# Fitting a minibinder to a helical face of a sigma factor

How can a small protein cover aromatic side chains while also accommodating the charged groups beside them? That is the problem at this site on an ECF-subfamily RNA polymerase sigma-70 factor from Bacteroidota, where helices present phenylalanine, tyrosine and tryptophan among acidic and basic residues.

Target sequence: MTENLNQHIFKRLQNGDEKAFSELFDQYYSALCLFANKYLCDMDLSRSLVQQVFIDLWTKREKITVTSSVKSYLYTTVKNRCIDVFRKTKATTEISESVENLNQIPFRDLIEEAELNDRINASINQLPEKCREIFLLCRFEGLKYSEIAEKLGISIKTVEMQMGIALKKLRDSLSDYQMINLLVFIYSKKN

Starting minibinder, 87 residues: MDKSIIEELRELAKKGKLASNEEKREAEKLVKELLEQGKTASKEDIKEAIEAVLKFWQDLGLDGSPGQWAVHRAAGVTIVVLLEYLR

Folding the sequences together gives this model.
């Protein structure tokens, strides 16, 4: 039971167990960064903000009361700090529109999207470097195979072969649900 | 505490995203070595190490590739353990 294990891990954290910190970090850090980036649209800033959240989690561990779950605590903390940073750095009109748009999406759904995207990104990052590069150029940069071939100095036949390898590996490593959401993700990046 | 390690981390922090994967793997080892040396270091040296590791962690701009998460974890763990040594 992931929720029960996380509550146990948080109690270990409160007792000064640095391995518990490492376990929470491994489980949540990357997804929290993707979540923060929805507000900040600046991945370097998002990473720095989440890094500080983890440092504060440790230093304040004895004073923190977690009434529901450590996961909810982390995402709520990151959200609140992102909103504070966003309000300090954005124009009033832009601030209102951006926050209003995100507030129309349920908090749980924003978390689920960030965690799904994190799992999809992990699968893409496990691709061999050559086919990963070609896949990203095609699906996220929108380059045609001929443009990829010219950019990388390789034949179009090599681009086709590497794309086939990438798609096969992703289909083998992702469930049908994750694969469908990867395709929706790619489509949304084009628009 | 070995100040050459601190200086190397500062140089890597200046490189940021331009650091090679080999340099990032070496950084992980350096950060872990600072953690070990912190067990016997002065509080002044520990504070300097924390500042160097934090600057490195923030400025490196890691992109979340598989090799990067080991460096992120090592930096975060080292900072929190060194903070305990200051208590």
């Amino acid at each position: 039971m992931t929720e029960n294990l996380n509550q146990h891990i948080f109690k270990r954290l409160q007792n000064g167990d640095e391995k518990a910190f490492s376990e929470l970090f491994d489980q949540y850090y990357s997804a929290l960064c993707l979540f923060a980036n929805k507000y900040l649209c600046d991945m370097d800033l998002s990473r720095s903000l989440v890094q500080q959240v983890f440092i504060d989690l440790w230093t304040k561990r004895e004073k923190i009361t977690v009434t529901s779950s450590v996961k909810s605590y982390l995402y709520t903390t990151v959200k609140n700090r992102c909103i504070d940073v966003f309000r300090k750095t954005k124009a009033t009109t832009e601030i209102s529109e951006s926050v209003e748009n995100l507030n129309q999406i349920p908090f749980r759904d924003l978390i689920e999207e960030a965690e799904l995207n994190d799992r999809i990104n992990a699968s893409i990052n496990q691709l061999p470097e050559k086919c990963r590069e070609i896949f990203l150029l095609c699906r996220f940069e929108g380059l045609k195979y001929s443009e990829i071939a010219e950019k990388l100095g390789i034949s179009i036949k090599t681009v086709e072969m590497q794309m086939g390898i990438a798609l096969k590996k992703l289909r083998d490593s992702l469930s049908d649900y994750q694969m469908i959401n990867l395709l929706v993700f790619i489509y949304s990046k084009k628009n | 505490m070995d100040k050459s390690i601190i200086e190397e981390l500062r140089e890597l922090a200046k490189k940021g995203k331009l650091a090679s994967n080999e340099e990032k793997r070496e950084a992980e080892k350096l950060v872990k070595e600072l953690l070990e040396q912190g067990k016997t270091a002065s509080k002044e040296d520990i504070k300097e190490a924390i500042e160097a590791v934090l600057k490195f962690w923030q400025d490196l701009g890691l992109d979340g590739s598989p090799g990067q998460w080991a460096v992120h974890r090592a930096a975060g763990v080292t900072i929190v353990v060194l903070l305990e040594y200051l208590r």

All structures and binding effects here are computed predictions, not measurements. Mutations are always in the binder, and each variant is made from and compared with the working design, the best one so far.

## The binder's helix 4 and the surface around target F25

Does R73->M + V77->L make the binder–target association less stable?

Result: Yes, association is predicted to become less stable, so the starting design stays. On binder helix 4, R73 lies against target S22, F25 and D26 and forms a salt bridge with D26, while V77 meets target F21. The variant has no reliable bound arrangement. Methionine's lack of charge or leucine's extra bulk could be responsible.

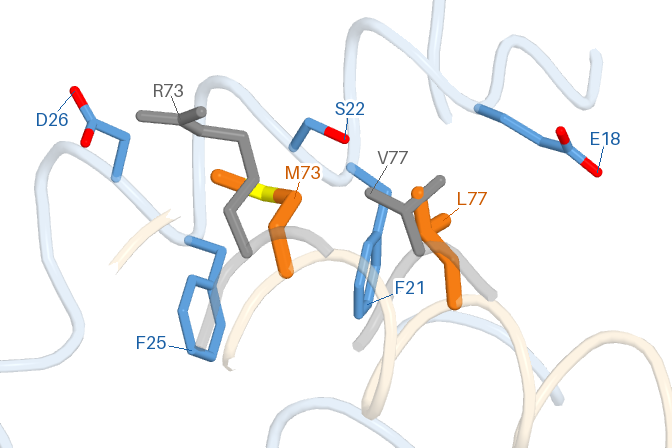
R73->M + V77->L near target F21, S22, F25 and D26, with old side chains gray, new ones orange and target residues blue. Each close-up shows one of several predicted models, with close polar atoms joined by dashes; some don't hold up in repeat predictions, and the text doesn't count them.

Would D63->N + W69->K disrupt binding to the target?

Result: Yes, modeled binding is disrupted, and neither mutation is kept. The binder's loop residue D63 has no steady partner, whereas its W69, on helix 4, rests on target Y29 and S30. The new contacts are uncertain. Trading a broad ring for a flexible, charged chain may cost packing, though the loop mutation could also contribute.

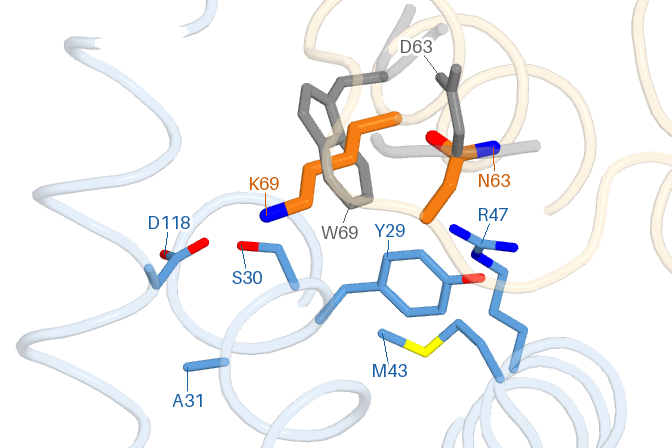
D63->N + W69->K overlaid on the earlier pose, near target Y29, S30 and R47.

Is the G64->S + R73->L version a better binder than the working design?

Result: No, it is predicted to be a poorer binder and is set aside. G64, in the binder's loop, only grazes target N125. Leucine cannot reproduce the salt bridge from binder R73 to target D26, a plausible cause, but the variant cannot be placed reliably and the two effects cannot be separated.

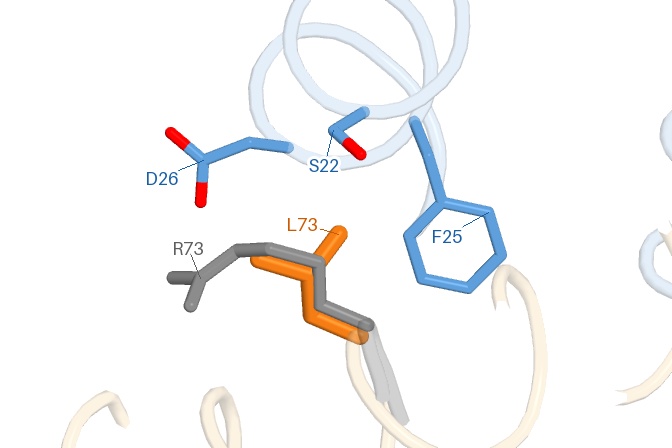
R73->L beside target S22, F25 and D26.

What is L35->K + W69->F likely to do to binding?

Result: It is predicted to enhance binding greatly, and this variant becomes the working design. Binder position 35, on helix 2, has no steady target contact before or after. At position 69, tryptophan lies on target Y29 and S30, whereas phenylalanine lies on F25, D26 and Y29. Binder R87 also gains a salt bridge with target E62. The smaller ring may fit better among the target's aromatics, but neither mutation is tested alone, so the credit belongs to the pair.

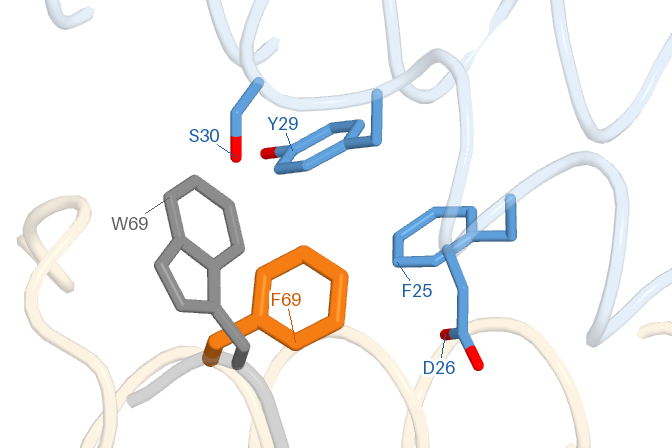
W69->F beside target F25, D26, Y29 and S30.

## The binder's C-terminal end

Does E84->D make the association less stable?

Result: No, computed stability is about the same, and the working design keeps E84. At this helix 4 position, either acid packs against and hydrogen-bonds to target W58 and forms a salt bridge with target R61, so the shorter chain apparently still reaches. Elsewhere, binder K35 gains a salt bridge with target E18, while binder L62 loses a backbone hydrogen bond to target R47.

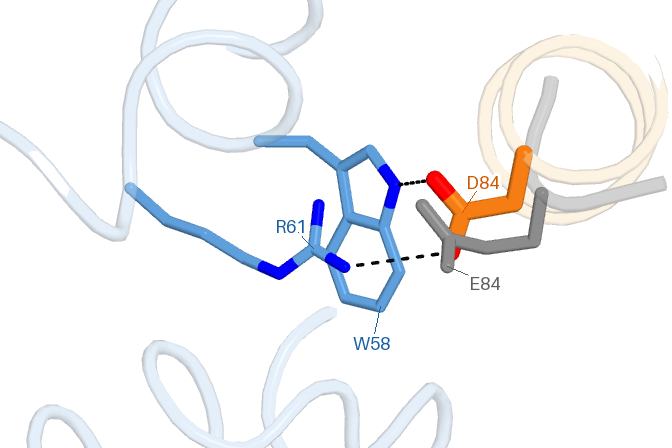
E84->D beside target W58 and R61.

Would R87->E disrupt binding?

Result: Yes, binding is expected to suffer, so R87 stays. The binder's terminal arginine sits near the like charge of target R61 but pairs with target E62. Glutamate might seem a natural partner for R61, yet it makes no lasting contact. Reversing the charge appears to give up an attraction without supplying another.

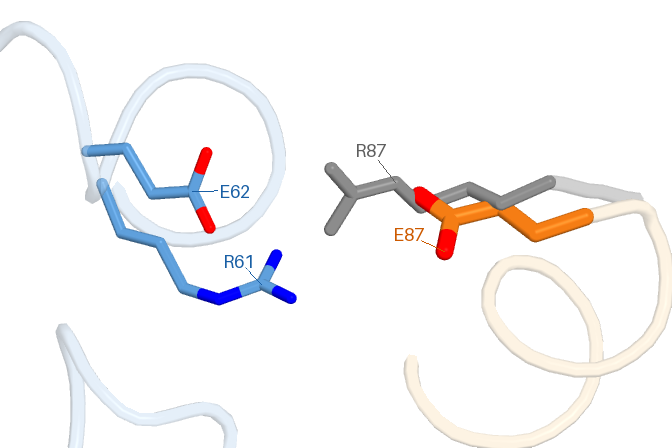
R87->E beside target R61 and E62.

## The target's aromatic patch and its borders

Is the R73->G version a better binder than the working design?

Result: No, it is modeled as a far poorer binder and is dropped. Binder R73 leans on target F25 and pairs with target D26. Glycine has no side chain for either job and may also loosen helix 4. No dependable bound structure emerges to distinguish these explanations.

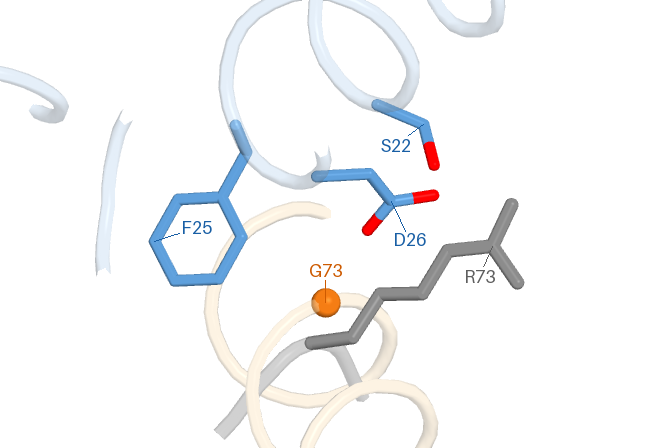
R73->G beside target S22, F25 and D26.

What is V80->E likely to do to binding?

Result: It is predicted to diminish binding sharply, so V80 stays. This valine on binder helix 4 nestles against target F21 and W58. Where glutamate would settle is unclear, but placing a carboxylate against those rings would probably strip away its water without offering a compensating charge.

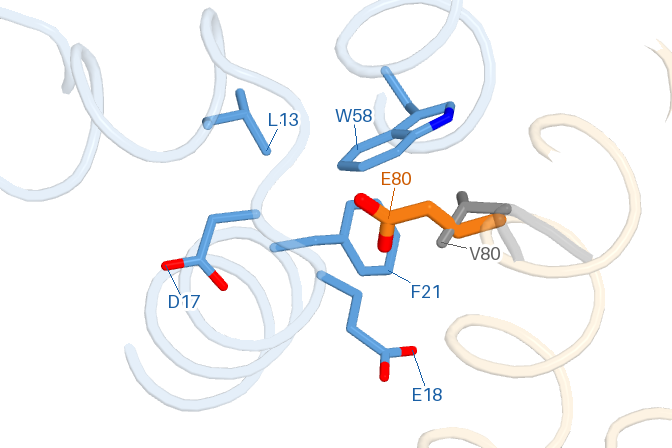
V80->E overlaid on the earlier pose, near target E18, F21 and W58.

Does W57->Q + H72->I make the association less stable?

Result: Yes, the modeled association becomes far less stable, and both mutations are discarded. W57, on binder helix 3, covers target F25, Q51 and I55. H72, on binder helix 4, touches target F25 and Y29 and hydrogen-bonds to Y29. The variant's placement is unresolved. Glutamine lacks the large nonpolar face and isoleucine's side chain cannot hydrogen-bond, so either loss may matter.

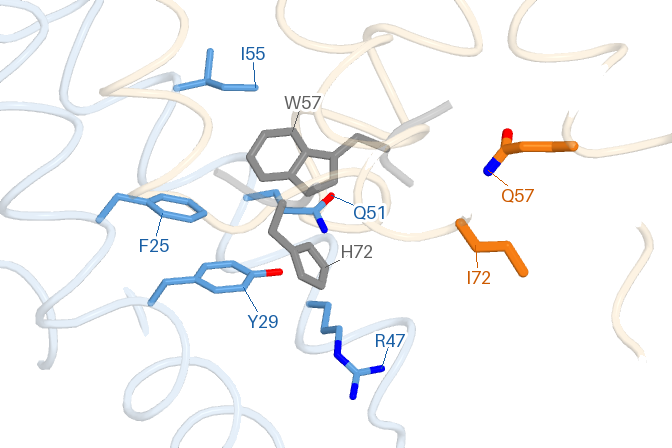
W57->Q + H72->I overlaid on the earlier pose, near target F25, Y29, Q51 and I55.

Would W57->A + D63->P disrupt binding?

Result: Yes, predicted binding is severely disrupted, and the working design is unchanged. Alanine cannot span the target surface that binder W57 covers. Binder D63 only brushes target R47, but proline could reshape its loop. With no trustworthy model of the complex, both explanations remain open.

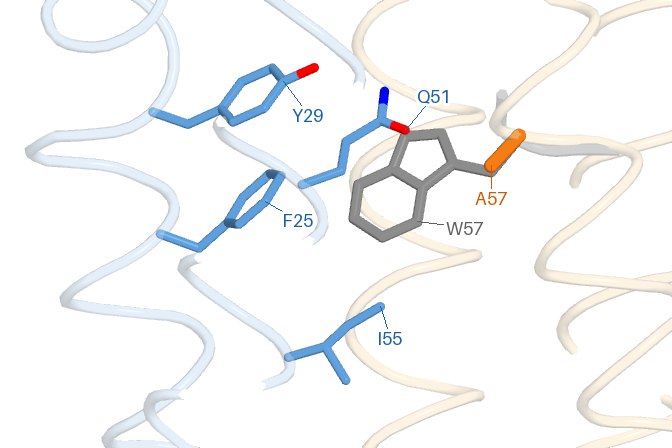
W57->A overlaid on the earlier pose, near target F25, Q51 and I55.

Does the D63->I + V80->A version bind better than the working design?

Result: No, it is expected to bind far more poorly and is not kept. Alanine at binder position 80 offers target F21 and W58 less surface than valine, while isoleucine puts a nonpolar group in the loop near target R47. The new contacts are unresolved, as is each mutation's share of the loss.

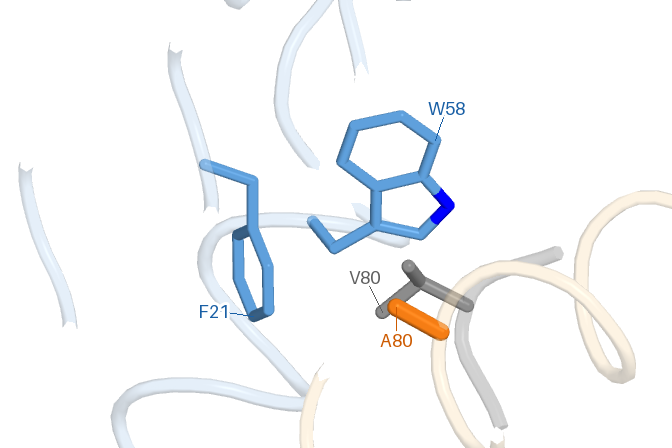
V80->A beside target F21 and W58.

What is R73->I likely to do to binding?

Result: It is predicted to diminish binding greatly, so R73 remains. The variant finds no convincing placement. Isoleucine could in principle pack against target F25, but it cannot pair with target D26, which suggests that nonpolar bulk is no substitute for arginine's reach and charge.

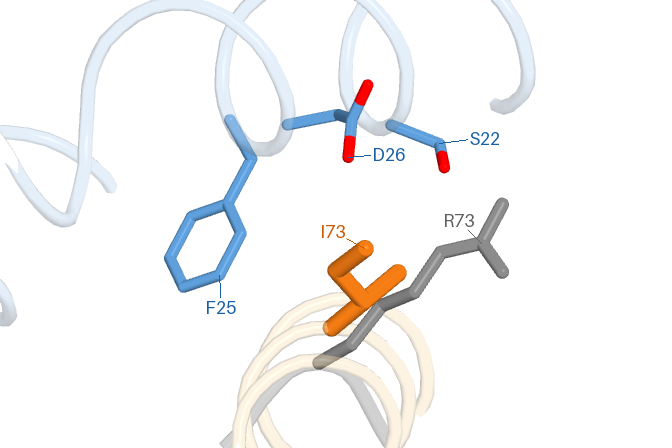
R73->I beside target S22, F25 and D26.

Does R73->P make the association less stable?

Result: Yes, computed stability falls steeply, and the mutation is dropped. Proline forfeits the charge that pairs with target D26 and lacks the backbone NH used in helical hydrogen bonding. It may therefore distort binder helix 4 as well, although the bound structure is too uncertain to tell.

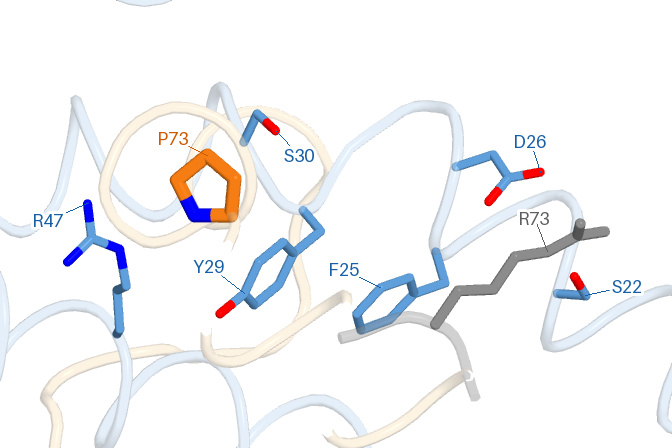
R73->P overlaid on the earlier pose, near target S22, F25, D26 and Y29.

Would V80->S disrupt binding?

Result: Yes, modeled binding is badly disrupted, and valine is retained. Serine's contacts cannot be assigned, but a small, polar side chain seems a poor match for target F21 and W58. Together with the glutamate and alanine variants, this suggests that binder position 80 needs both nonpolar character and enough bulk.

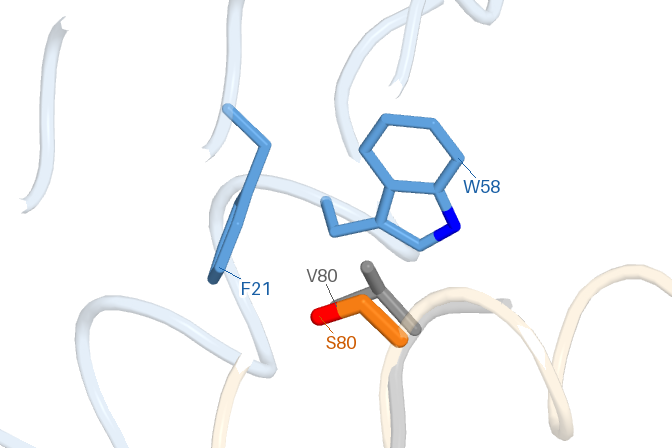
V80->S overlaid on the earlier pose, near target F21 and W58.

Is the W57->Q + F69->Y version a better binder than the working design?

Result: No, it is predicted to be far poorer and is set aside. Glutamine removes the binder ring lying on target F25, Q51 and I55, while tyrosine adds a hydroxyl to the ring beside target F25, D26 and Y29. The resulting geometry is uncertain. Every variant lacking W57 fares badly, but each carries another mutation, so the case for tryptophan is indirect.

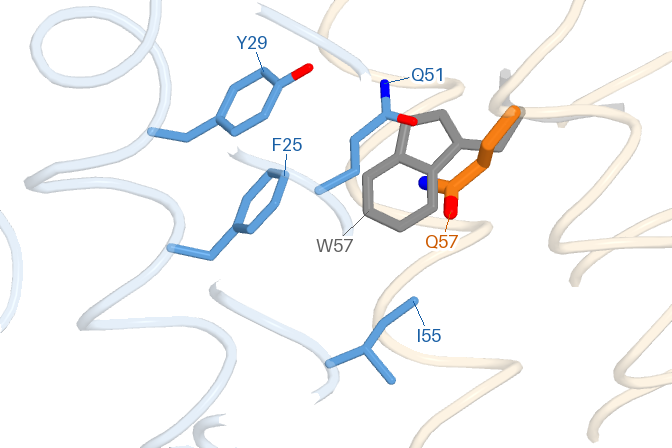
W57->Q overlaid on the earlier pose, near target F25, Y29, Q51 and I55.

## The target helix bearing I55, W58 and R61

What is E84->V likely to do to binding?

Result: It is expected to diminish binding greatly, so E84 stays. Valine's side chain can neither hydrogen-bond to target W58 nor pair with target R61, and no reliable complex emerges. Since aspartate preserves both interactions and performs about as well as glutamate, the carboxylate is probably what matters.

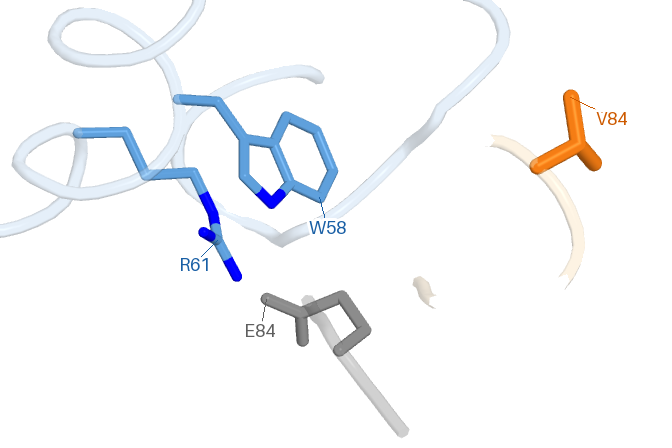
E84->V overlaid on the earlier pose, near target W58 and R61.

Does I79->A make the association less stable?

Result: Yes, association is predicted to become less stable, and I79 is kept. This isoleucine on binder helix 4 rests on target I55, whereas alanine has no steady contact. Binder F69 also loses its packing on target F25 and D26, and binder L62 its backbone hydrogen bond to target R47. New backbone hydrogen bonds link binder W57 to target Q51 and binder Q58 and L60 to target R47, but apparently do not repay the losses.

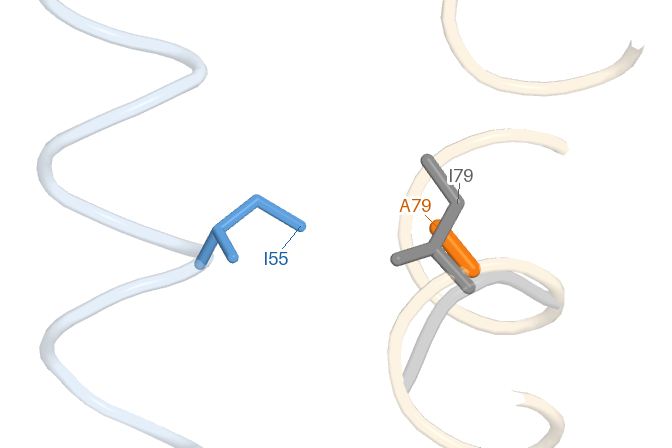
I79->A beside target I55.

## The start of binder helix 4 and the adjoining loop

Would G67->E disrupt binding?

Result: No, it enhances predicted binding and joins the working design. Neither residue at binder position 67 steadily touches the target, so direct contacts do not explain the gain. Elsewhere, binder W57 and L60 gain backbone hydrogen bonds to target Q51 and R47, respectively. Binder L62 trades its backbone hydrogen bond to R47 for packing against it, and binder K17 loses a salt bridge with target D44. Glutamate favors helices more than glycine does and may steady the start of helix 4 and the neighboring loop.

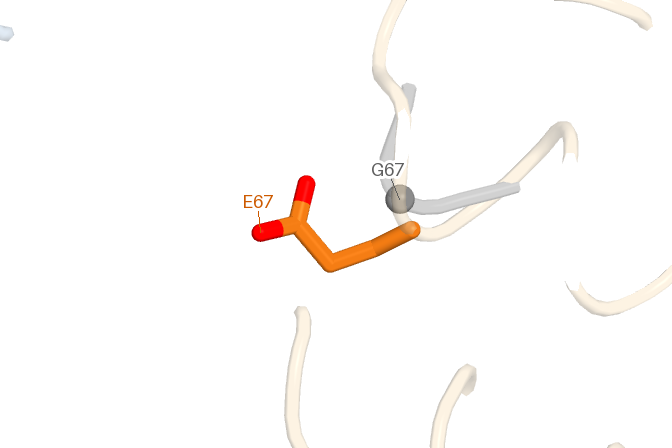
G67->E, with no target residue close enough to be drawn.

## The whole interface

The best design overall carries L35->K + G67->E + W69->F and is predicted to bind far better than the start, with a confidently modeled interface.

Final sequence: MDKSIIEELRELAKKGKLASNEEKREAEKLVKELKEQGKTASKEDIKEAIEAVLKFWQDLGLDGSPEQFAVHRAAGVTIVVLLEYLR

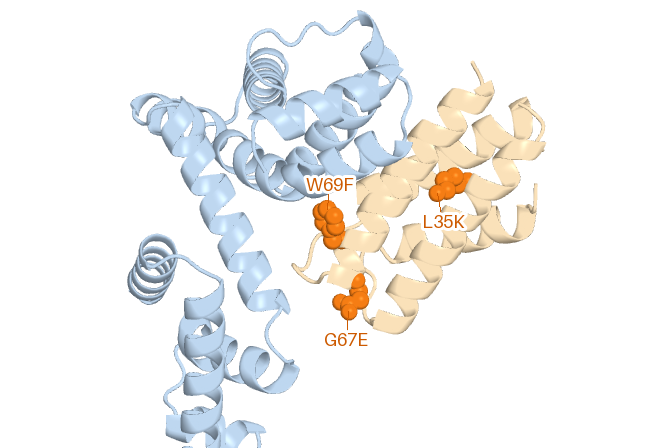
The final complex, with the target pale blue, the binder pale orange and side chains that differ from the start as orange spheres.

The predictions favor a binder that covers the target's nonpolar patch with well-fitted side chains: valine at 80 against target F21 and W58, and isoleucine at 79 against target I55. They also favor binder rings around target F25, namely W57, F69 and H72, with H72 hydrogen-bonding to target Y29, although the evidence for these rings comes only from paired mutations.

Around that patch, the models favor complementary charges: arginine at binder position 73 for target D26, glutamate or aspartate at 84 for target W58 and R61, and arginine at 87 for target E62. Away from direct contact, they prefer glutamate to glycine at 67, possibly for helix support. They argue against shrinking the nonpolar side chains, putting a polar or charged group at 80, and removing or reversing the charges at 73, 84 and 87.